The target was the Tetratrico peptide repeat group 5 domain-containing protein from Alcaligenaceae.

Target sequence: MACDVLRVLAYAQLQNNQPGNALTLLTALGYLDGLDVRSRAMKALAQLRGGAPADALATLQEGTDKGEDMPLFNLIRAQAYMKQGQTTLARAAMQRFVSTRDRAPNLSPKR

Starting nanobody, numbered sequentially along the chain: QVQLQESGGGLVQPGGSLRLSCAASGTIGNTIYVGWYRQAPGKERELVASIDDLGSTLYAESVEGRFTISRDNVKNTLYLQMNSLKPEDTAMYYCRDLLFLSWGQGTQVTVSS

Modelled complex:
């Protein structure tokens, strides 16, 4: 319940271009419940938009070290590398984002 | 949970234009990262274009200069303007929320002489 509220509020703060507030909420979420892959992507995005691309890369690496992955990780890495002026790494991350083969959703009748 | 509904597909001659729409619902406020994917017969689904809530865009090389992604944050709707269409653009086009990983049902685009 409280952790679901933190996720919703963090999402709203990103939508309102308040990355500092979103980062505060996602840091609290990490302490209370840990970060799932979506919340980790949101935290990295908040760090990137707040001017901390190195922190964003570290946040994503922590997820990768735990076996987490989603397409947004590579998009955020590309943007972070670009802000750092690391054009070769940015291009490589962007190519991974574009090349990621996401299959159609599971055809099971889940909702 | 994000629900996505595409529209605007159809049959068009080479060189023609179409505009696809994707209405999003089920989230509080606007989607943050969304994109268009396409799947041609016998091929895997591929990214066509993406846009974030701040207006930053990305395009596949095969469509750059011909397709334009945009969004209307008041309507929470994503658009894909497709100009100078080629037979190789024939595919089912899907919109996708990249944060929630939700897919729409798709809309067919057929470019044929």
């Amino acid at each position: 319940m409280a952790c679901d509220v933190l996720r919703v509020l963090a999402y709203a703060q990103l939508q309102n271009n308040q990355p500092g507030n979103a980062l505060t909420l996602l840091t609290a979420l990490g302490y209370l419940d840990g970060l799932d892959v979506r919340s980790r992507a949101m935290k990295a995005l908040a760090q990137l938009r707040g001017g901390a691309p190195a922190d964003a890369l570290a946040t994503l690496q922590e997820g990768t070290d735990k076996g987490e992955d989603m397409p947004l990780f590579n998009l955020i890495r590309a943007q972070a590398y670009m802000k750092q002026g690391q054009t070769t790494l940015a291009r490589a991350a962007m190519q991974r984002f574009v090349s990621t083969r996401d299959r159609a959703p599971n055809l099971s009748p889940k909702r | 949970q994000v629900q996505l509904q595409e529209s605007g597909g159809g049959l068009v001659q080479p060189g023609g234009s179409l505009r696809l729409s994707c209405a999003a619902s089920g989230t509080i406020g606007n989607t943050i990262y969304v994109g268009w994917y396409r799947q041609a017969p016998g091929k895997e689904r591929e990214l066509v274009a993406s846009i974030d809530d701040l207006g930053s865009t990305l395009y596949a090389e095969s469509v750059e200069g011909r397709f334009t992604i945009s969004r209307d944050n008041v309507k929470n709707t994503l658009y894909l303007q497709m100009n100078s269409l080629k037979p190789e653009d024939t595919a089912m086009y899907y919109c996708r929320d990249l944060l929630f990983l939700s897919w729409g049902q798709g809309t067919q685009v057929t470019v044929s002489s």

All structures and effects on binding described here were computed, not measured.

## Round 1: I32→L and L54→D

The edits I32→L in CDR1 and L54→D in CDR2 sharply decreased predicted affinity relative to the starting design, the first baseline. I32 had nestled against target Y11, L14 and Q15, while L54 lay against target R49. An aspartate near an arginine might look attractive, but the variant could not be placed reliably, and neither edit could be blamed individually.

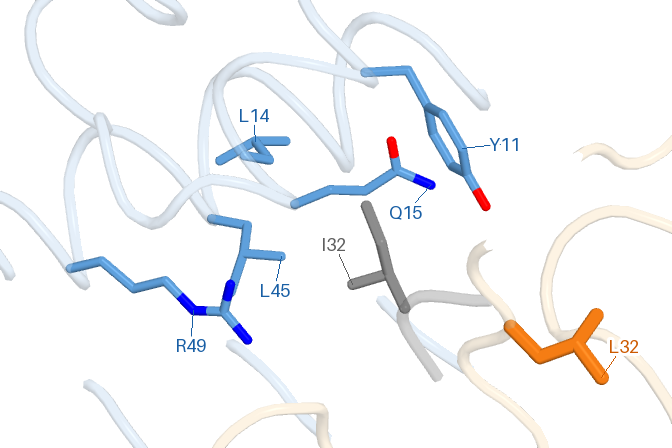
I32→L laid onto the baseline pose near target Y11, L14 and Q15, with the old side chain gray, the new one orange and target residues blue. Only one of the repeated predictions is pictured each time, with dashes for its possible hydrogen bonds; the text follows the consensus of the predictions, so the two can differ.

## Round 2: L99→W

Predicted affinity decreased with L99→W in CDR3. The leucine had contacted target Y11, R38, M42 and L72, with a backbone hydrogen bond to R38. Tryptophan kept these and also reached target A41 and L45, while binder I32 gained a backbone hydrogen bond to target Y11. The added contacts did not explain the decrease.

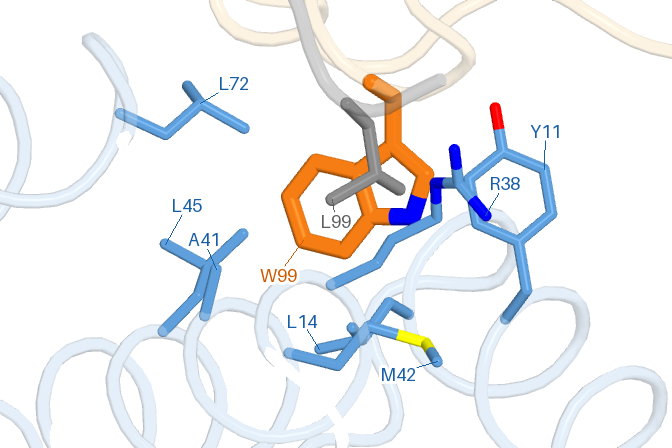
L99→W among target Y11, R38, A41, M42, L45 and L72.

## Round 3: L58→F and R96→Y

Combining L58→F in CDR2 with R96→Y in CDR3 left predicted affinity about the same, and the baseline stood. The phenylalanine kept leucine's contact with target M94 but exchanged target F97 for V98. The tyrosine replaced a salt bridge to target D102 with a hydrogen bond. Both may have been even trades, or their effects may have cancelled.

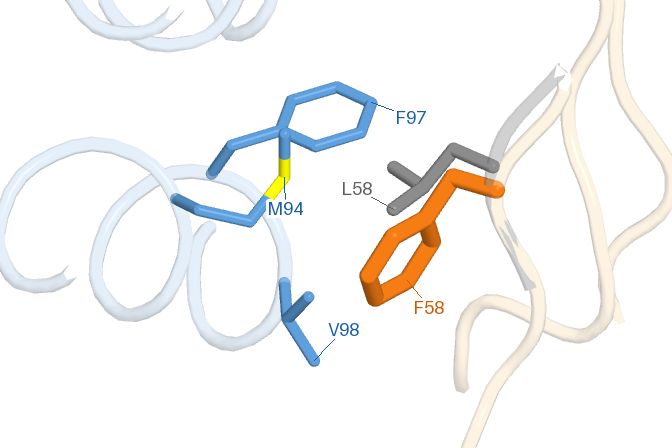
L58→F beside target M94, F97 and V98.

## Round 4: Y33→P

Y33→P in CDR1 brought a large decrease in predicted affinity. The tyrosine had rested on target L45, L72 and L75 and hydrogen-bonded to target Q79. No dependable pose emerged for the variant. Proline lacks both the aromatic ring and the hydroxyl, and it restricts the backbone, so several causes were possible.

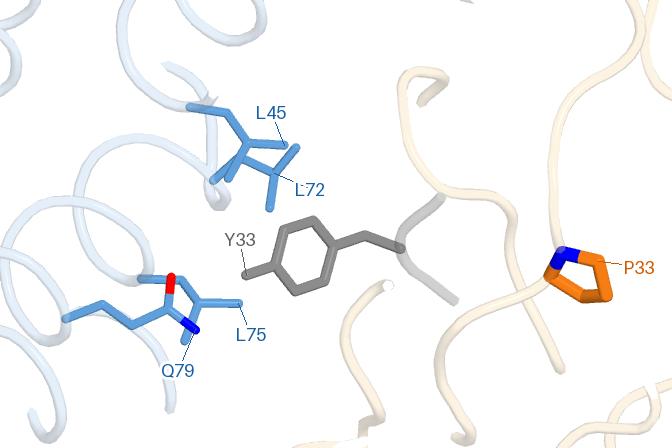
Y33→P laid onto the baseline pose, with target L45, L72, L75 and Q79.

## Round 5: Y33→F

With Y33→F, predicted affinity decreased steeply. Phenylalanine retained a ring suited to the target's leucines but lacked the hydroxyl that had bonded to target Q79. Its binding mode was uncertain, yet the two edits at this position together suggested that the hydroxyl mattered.

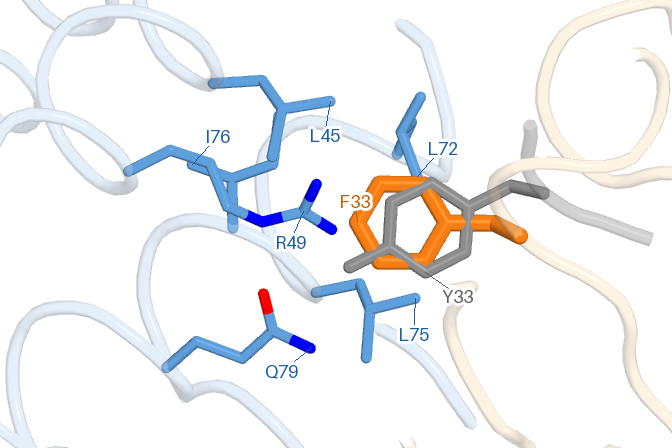
Y33→F near target L45, L72, L75 and Q79.

## Round 6: I28→M

I28→M in CDR1 increased predicted affinity, and the variant became the baseline. Isoleucine had offered only a backbone hydrogen bond to target Q15. Methionine preserved it and added contacts with target V8 and Y11, probably because its longer, flexible side chain could reach that nonpolar surface. Elsewhere, binder E44 gained a salt bridge to target R101.

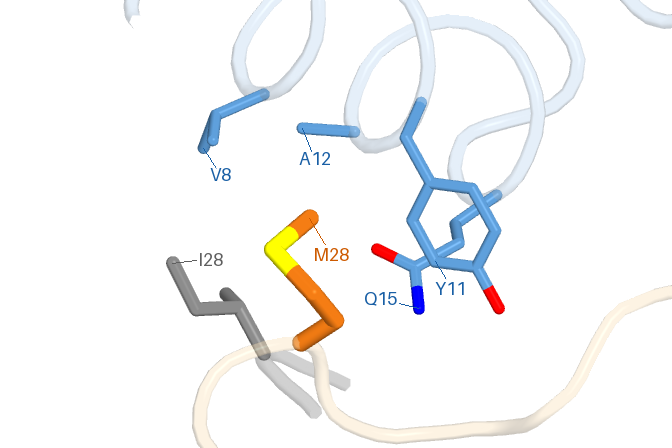
I28→M beside target V8, Y11, A12 and Q15.

## Round 7: M28→V and L99→W

Together, M28→V and L99→W greatly decreased predicted affinity. Valine held the backbone bond to target Q15 but gave up target V8 and Y11, while tryptophan again extended to target A41 and L45. Among other losses, binder N30 no longer bonded to target Y11. The result fitted rounds 2 and 6, although each edit's share was unknown.

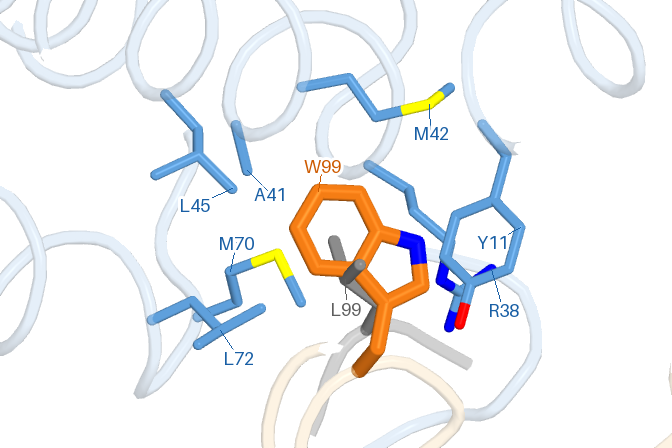
L99→W surrounded by target Y11, R38, A41, M42, L45 and L72.

## Round 8: R96→G and L99→W

The CDR3 pair R96→G and L99→W greatly increased predicted affinity, and both joined M28 in the baseline. Glycine gave up the salt bridge to target D102 and made no lasting contact. W99 touched target Y11, M42 and L72, as leucine had, and added target L45 and a backbone hydrogen bond to target R38.

The nanobody also shifted. Binder G29 took over the backbone bond to target Q15 from M28, which also left target Y11. Binder I32 reached target L45, and binder Y33 moved from that residue to target I76. Since tryptophan had fared poorly alongside R96, removing the arginine may have allowed a pose that suited the large ring. R96→G was never tried alone, so the gain belonged to the pair.

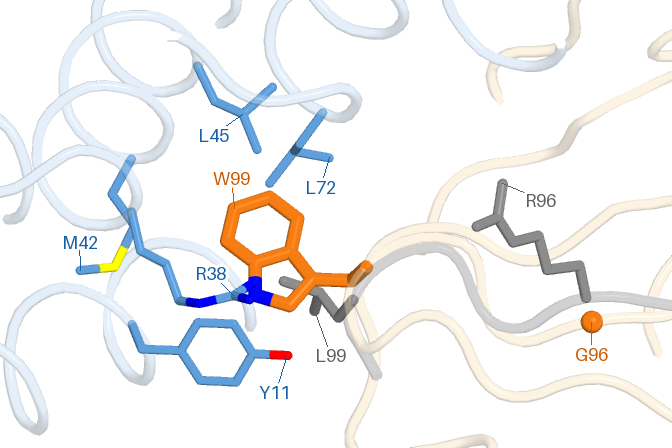
L99→W and R96→G, with the old binder laid onto the new pose, and target Y11, R38, M42, L45 and L72.

## Round 9: D52→Q

D52→Q in CDR2 decreased predicted affinity. Aspartate had formed a salt bridge with target R49 and a hydrogen bond with target Q79, whereas neutral glutamine managed only a hydrogen bond to R49. New framework contacts with target R101 and D102 did not compensate, which suggested that the negative charge was valuable here.

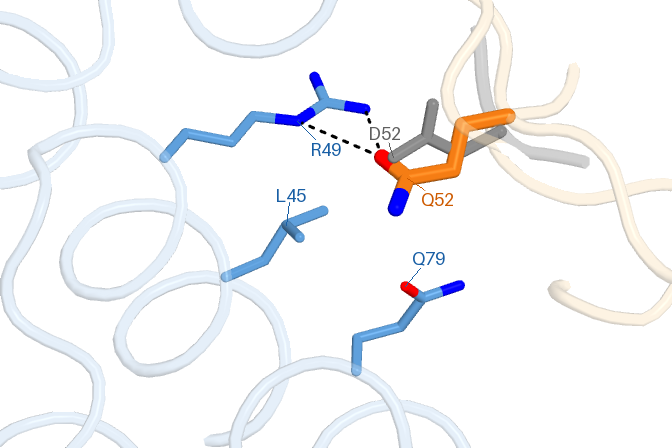
D52→Q near target L45, R49 and Q79.

## Round 10: S50→K

A decrease in predicted affinity followed S50→K in CDR2. Serine had only grazed target L75, and lysine lay more fully against it. Bringing a charged group next to a hydrophobic residue may have cost more in lost hydration than the contact repaid.

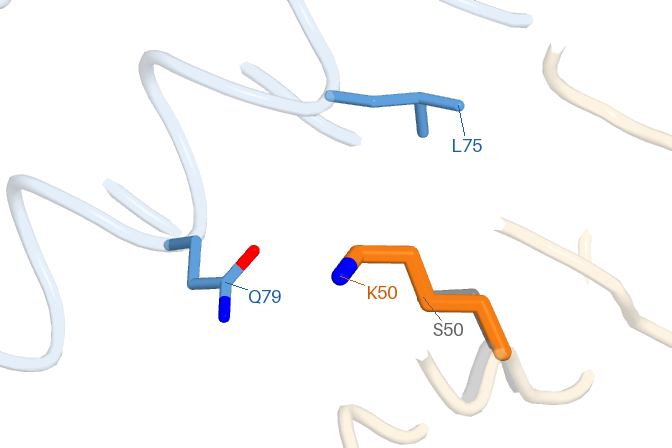
S50→K beside target L75 and Q79.

## Round 11: G29→Q and W99→I

When G29→Q in CDR1 was paired with W99→I in CDR3, predicted affinity decreased sharply. G29 had made a backbone bond to target Q15, and W99 had spanned target Y11, M42, L45 and L72. Isoleucine may have been too small for that patch, but the modelled complex was too uncertain to show this, and the glutamine could have contributed.

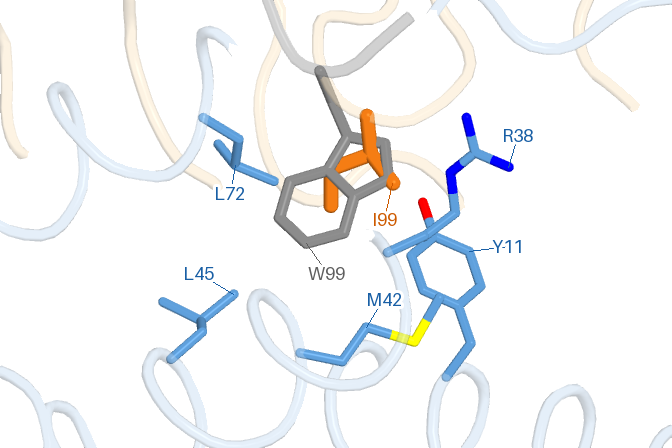
W99→I with target Y11, R38, M42, L45 and L72.

## Round 12: G29→Y

Predicted affinity was essentially unchanged by G29→Y, which was not retained. The backbone bond to target Q15 gave way to a faint contact, while binder L101 picked up target R101. The position apparently tolerated a bulky ring but offered it little to engage.

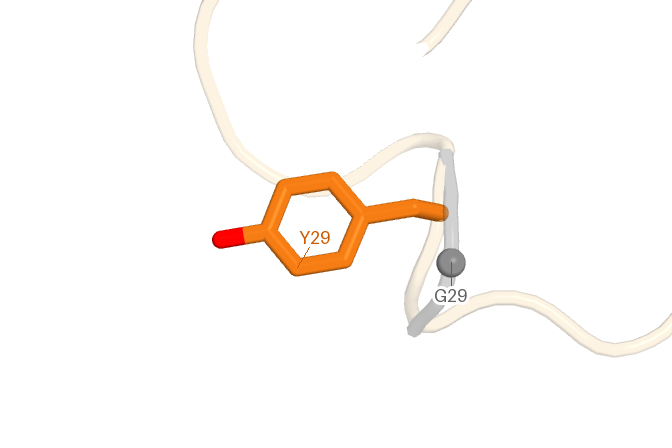
G29→Y, with no target residue close enough to be drawn.

## Round 13: N30→R

N30→R in CDR1 made little difference to predicted affinity, so the baseline kept asparagine. Both residues formed backbone hydrogen bonds to target Y11 and Q15, which probably explained why such different side chains served equally well. A new contact between binder Y37 and target R101 brought no evident benefit.

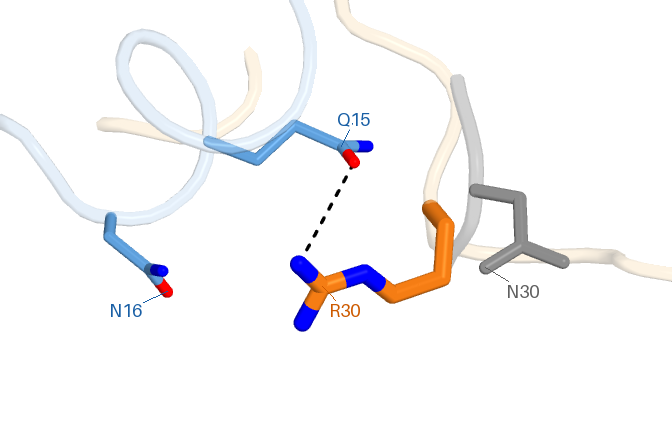
N30→R near target Q15 and N16.

## Round 14: L98→A

L98→A in CDR3 decreased predicted affinity by a wide margin. Leucine had bridged target L75 and F97, but alanine reached only F97. Contacts rearranged elsewhere too: binder Y37 gained target F97, for example, while binder L47 lost target F97 and V98. The lone methyl group probably left a hydrophobic space underfilled.

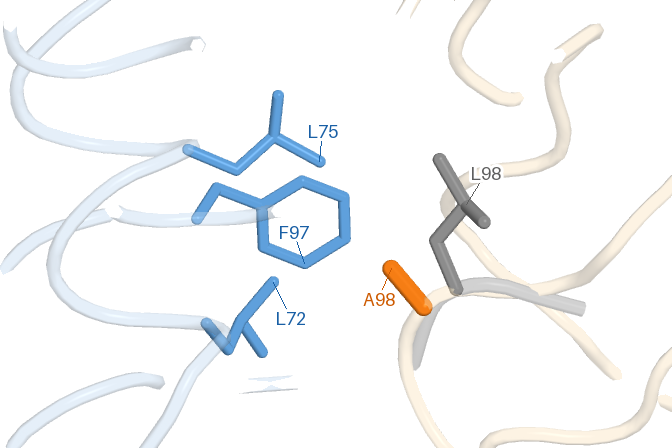
L98→A among target L72, L75 and F97.

## Round 15: L98→V

Predicted affinity decreased strongly with L98→V. In place of leucine's close fit against target L75 and F97, valine merely brushed these and target L72. Valine is nonpolar but shorter than leucine, so, as with alanine, the position seemed to need reach as well as hydrophobicity.

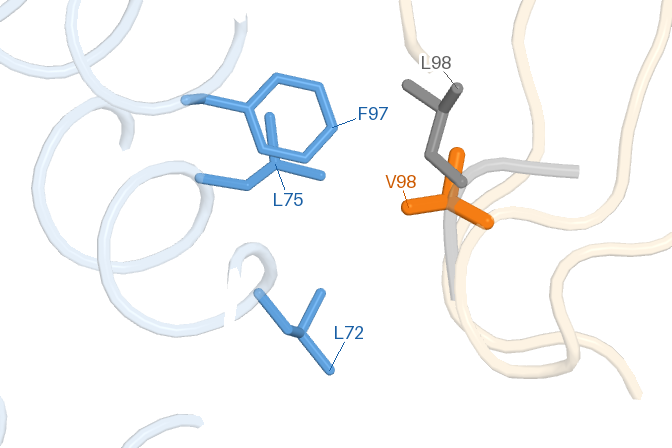
L98→V among target L72, L75 and F97.

## Round 16: G29→R and L101→V

Making G29→R in CDR1 and L101→V in CDR3 decreased predicted affinity. Arginine preserved the backbone bond to target Q15, while valine touched target R101 instead of target F97. Losing the aromatic partner was a plausible cause, particularly as position 29 had tolerated tyrosine, but an effect of the added charge could not be excluded.

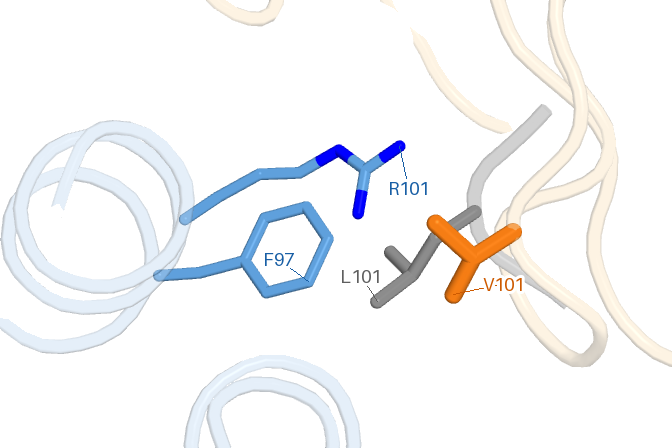
L101→V near target F97 and R101.

## Round 17: L58→N

L58→N in CDR2 produced a large decrease in predicted affinity. In this baseline, leucine sat among target A78, Q79, M82 and M94, and asparagine retained only M94. The pose shifted, and binder Y37 and R45 both lost target V98. A polar amide probably suited this largely nonpolar patch poorly, whereas hydrophobic phenylalanine had been tolerated as part of round 3.

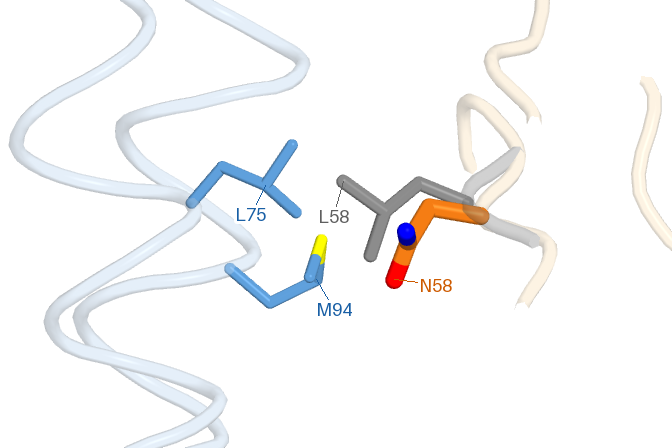
L58→N near target L75 and M94, with the old binder laid onto the new pose.

## The final design and the target's preferences

The best design was the round 8 baseline, carrying I28→M, R96→G and L99→W. Its predicted affinity was far above that of the starting design, and its interface was modelled with confidence.

Final sequence: QVQLQESGGGLVQPGGSLRLSCAASGTMGNTIYVGWYRQAPGKERELVASIDDLGSTLYAESVEGRFTISRDNVKNTLYLQMNSLKPEDTAMYYCGDLWFLSWGQGTQVTVSS

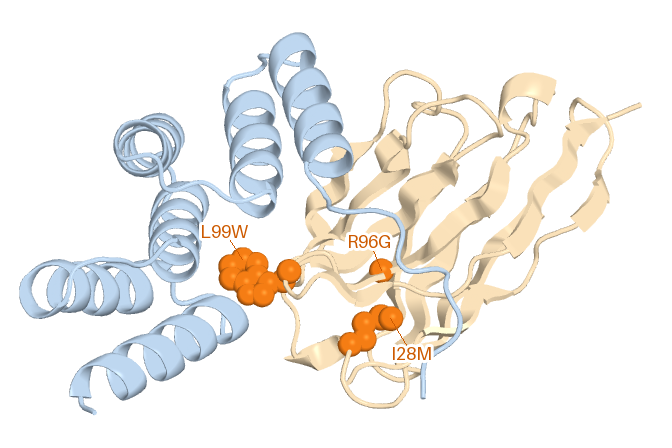
The whole final complex, with the target pale blue, the binder pale orange and the side chains that differ from the start as orange spheres.

The predictions favored a hydrophobic core with side chains long enough to fill it. Binder I32 and W99 covered the surface around target Y11 and L45, binder L98 bridged target L75 and F97, and binder L58 met target M82 and M94. Binder L47 and L101 added to the cover over target F97. Tryptophan at 99 was favored only together with glycine at 96, and methionine at 28 helped in the earlier pose but was not retested after the shift.

Among polar contacts, the predictions favored tyrosine at binder position 33, bonded to target Q79, and aspartate at 52, paired with target R49. The final model also placed binder D53 against target R49 and binder E61 and E64 against target R91, although these were never edited. Binder positions 29 and 30 made backbone bonds, and each tolerated a large side chain without gain.

The predictions argued against removing the hydroxyl at binder position 33, neutralizing 52, placing lysine at 50, shortening 98 or making 58 polar. Extra contacts alone did not ensure higher predicted affinity, and the value of a side chain could depend on the edits around it.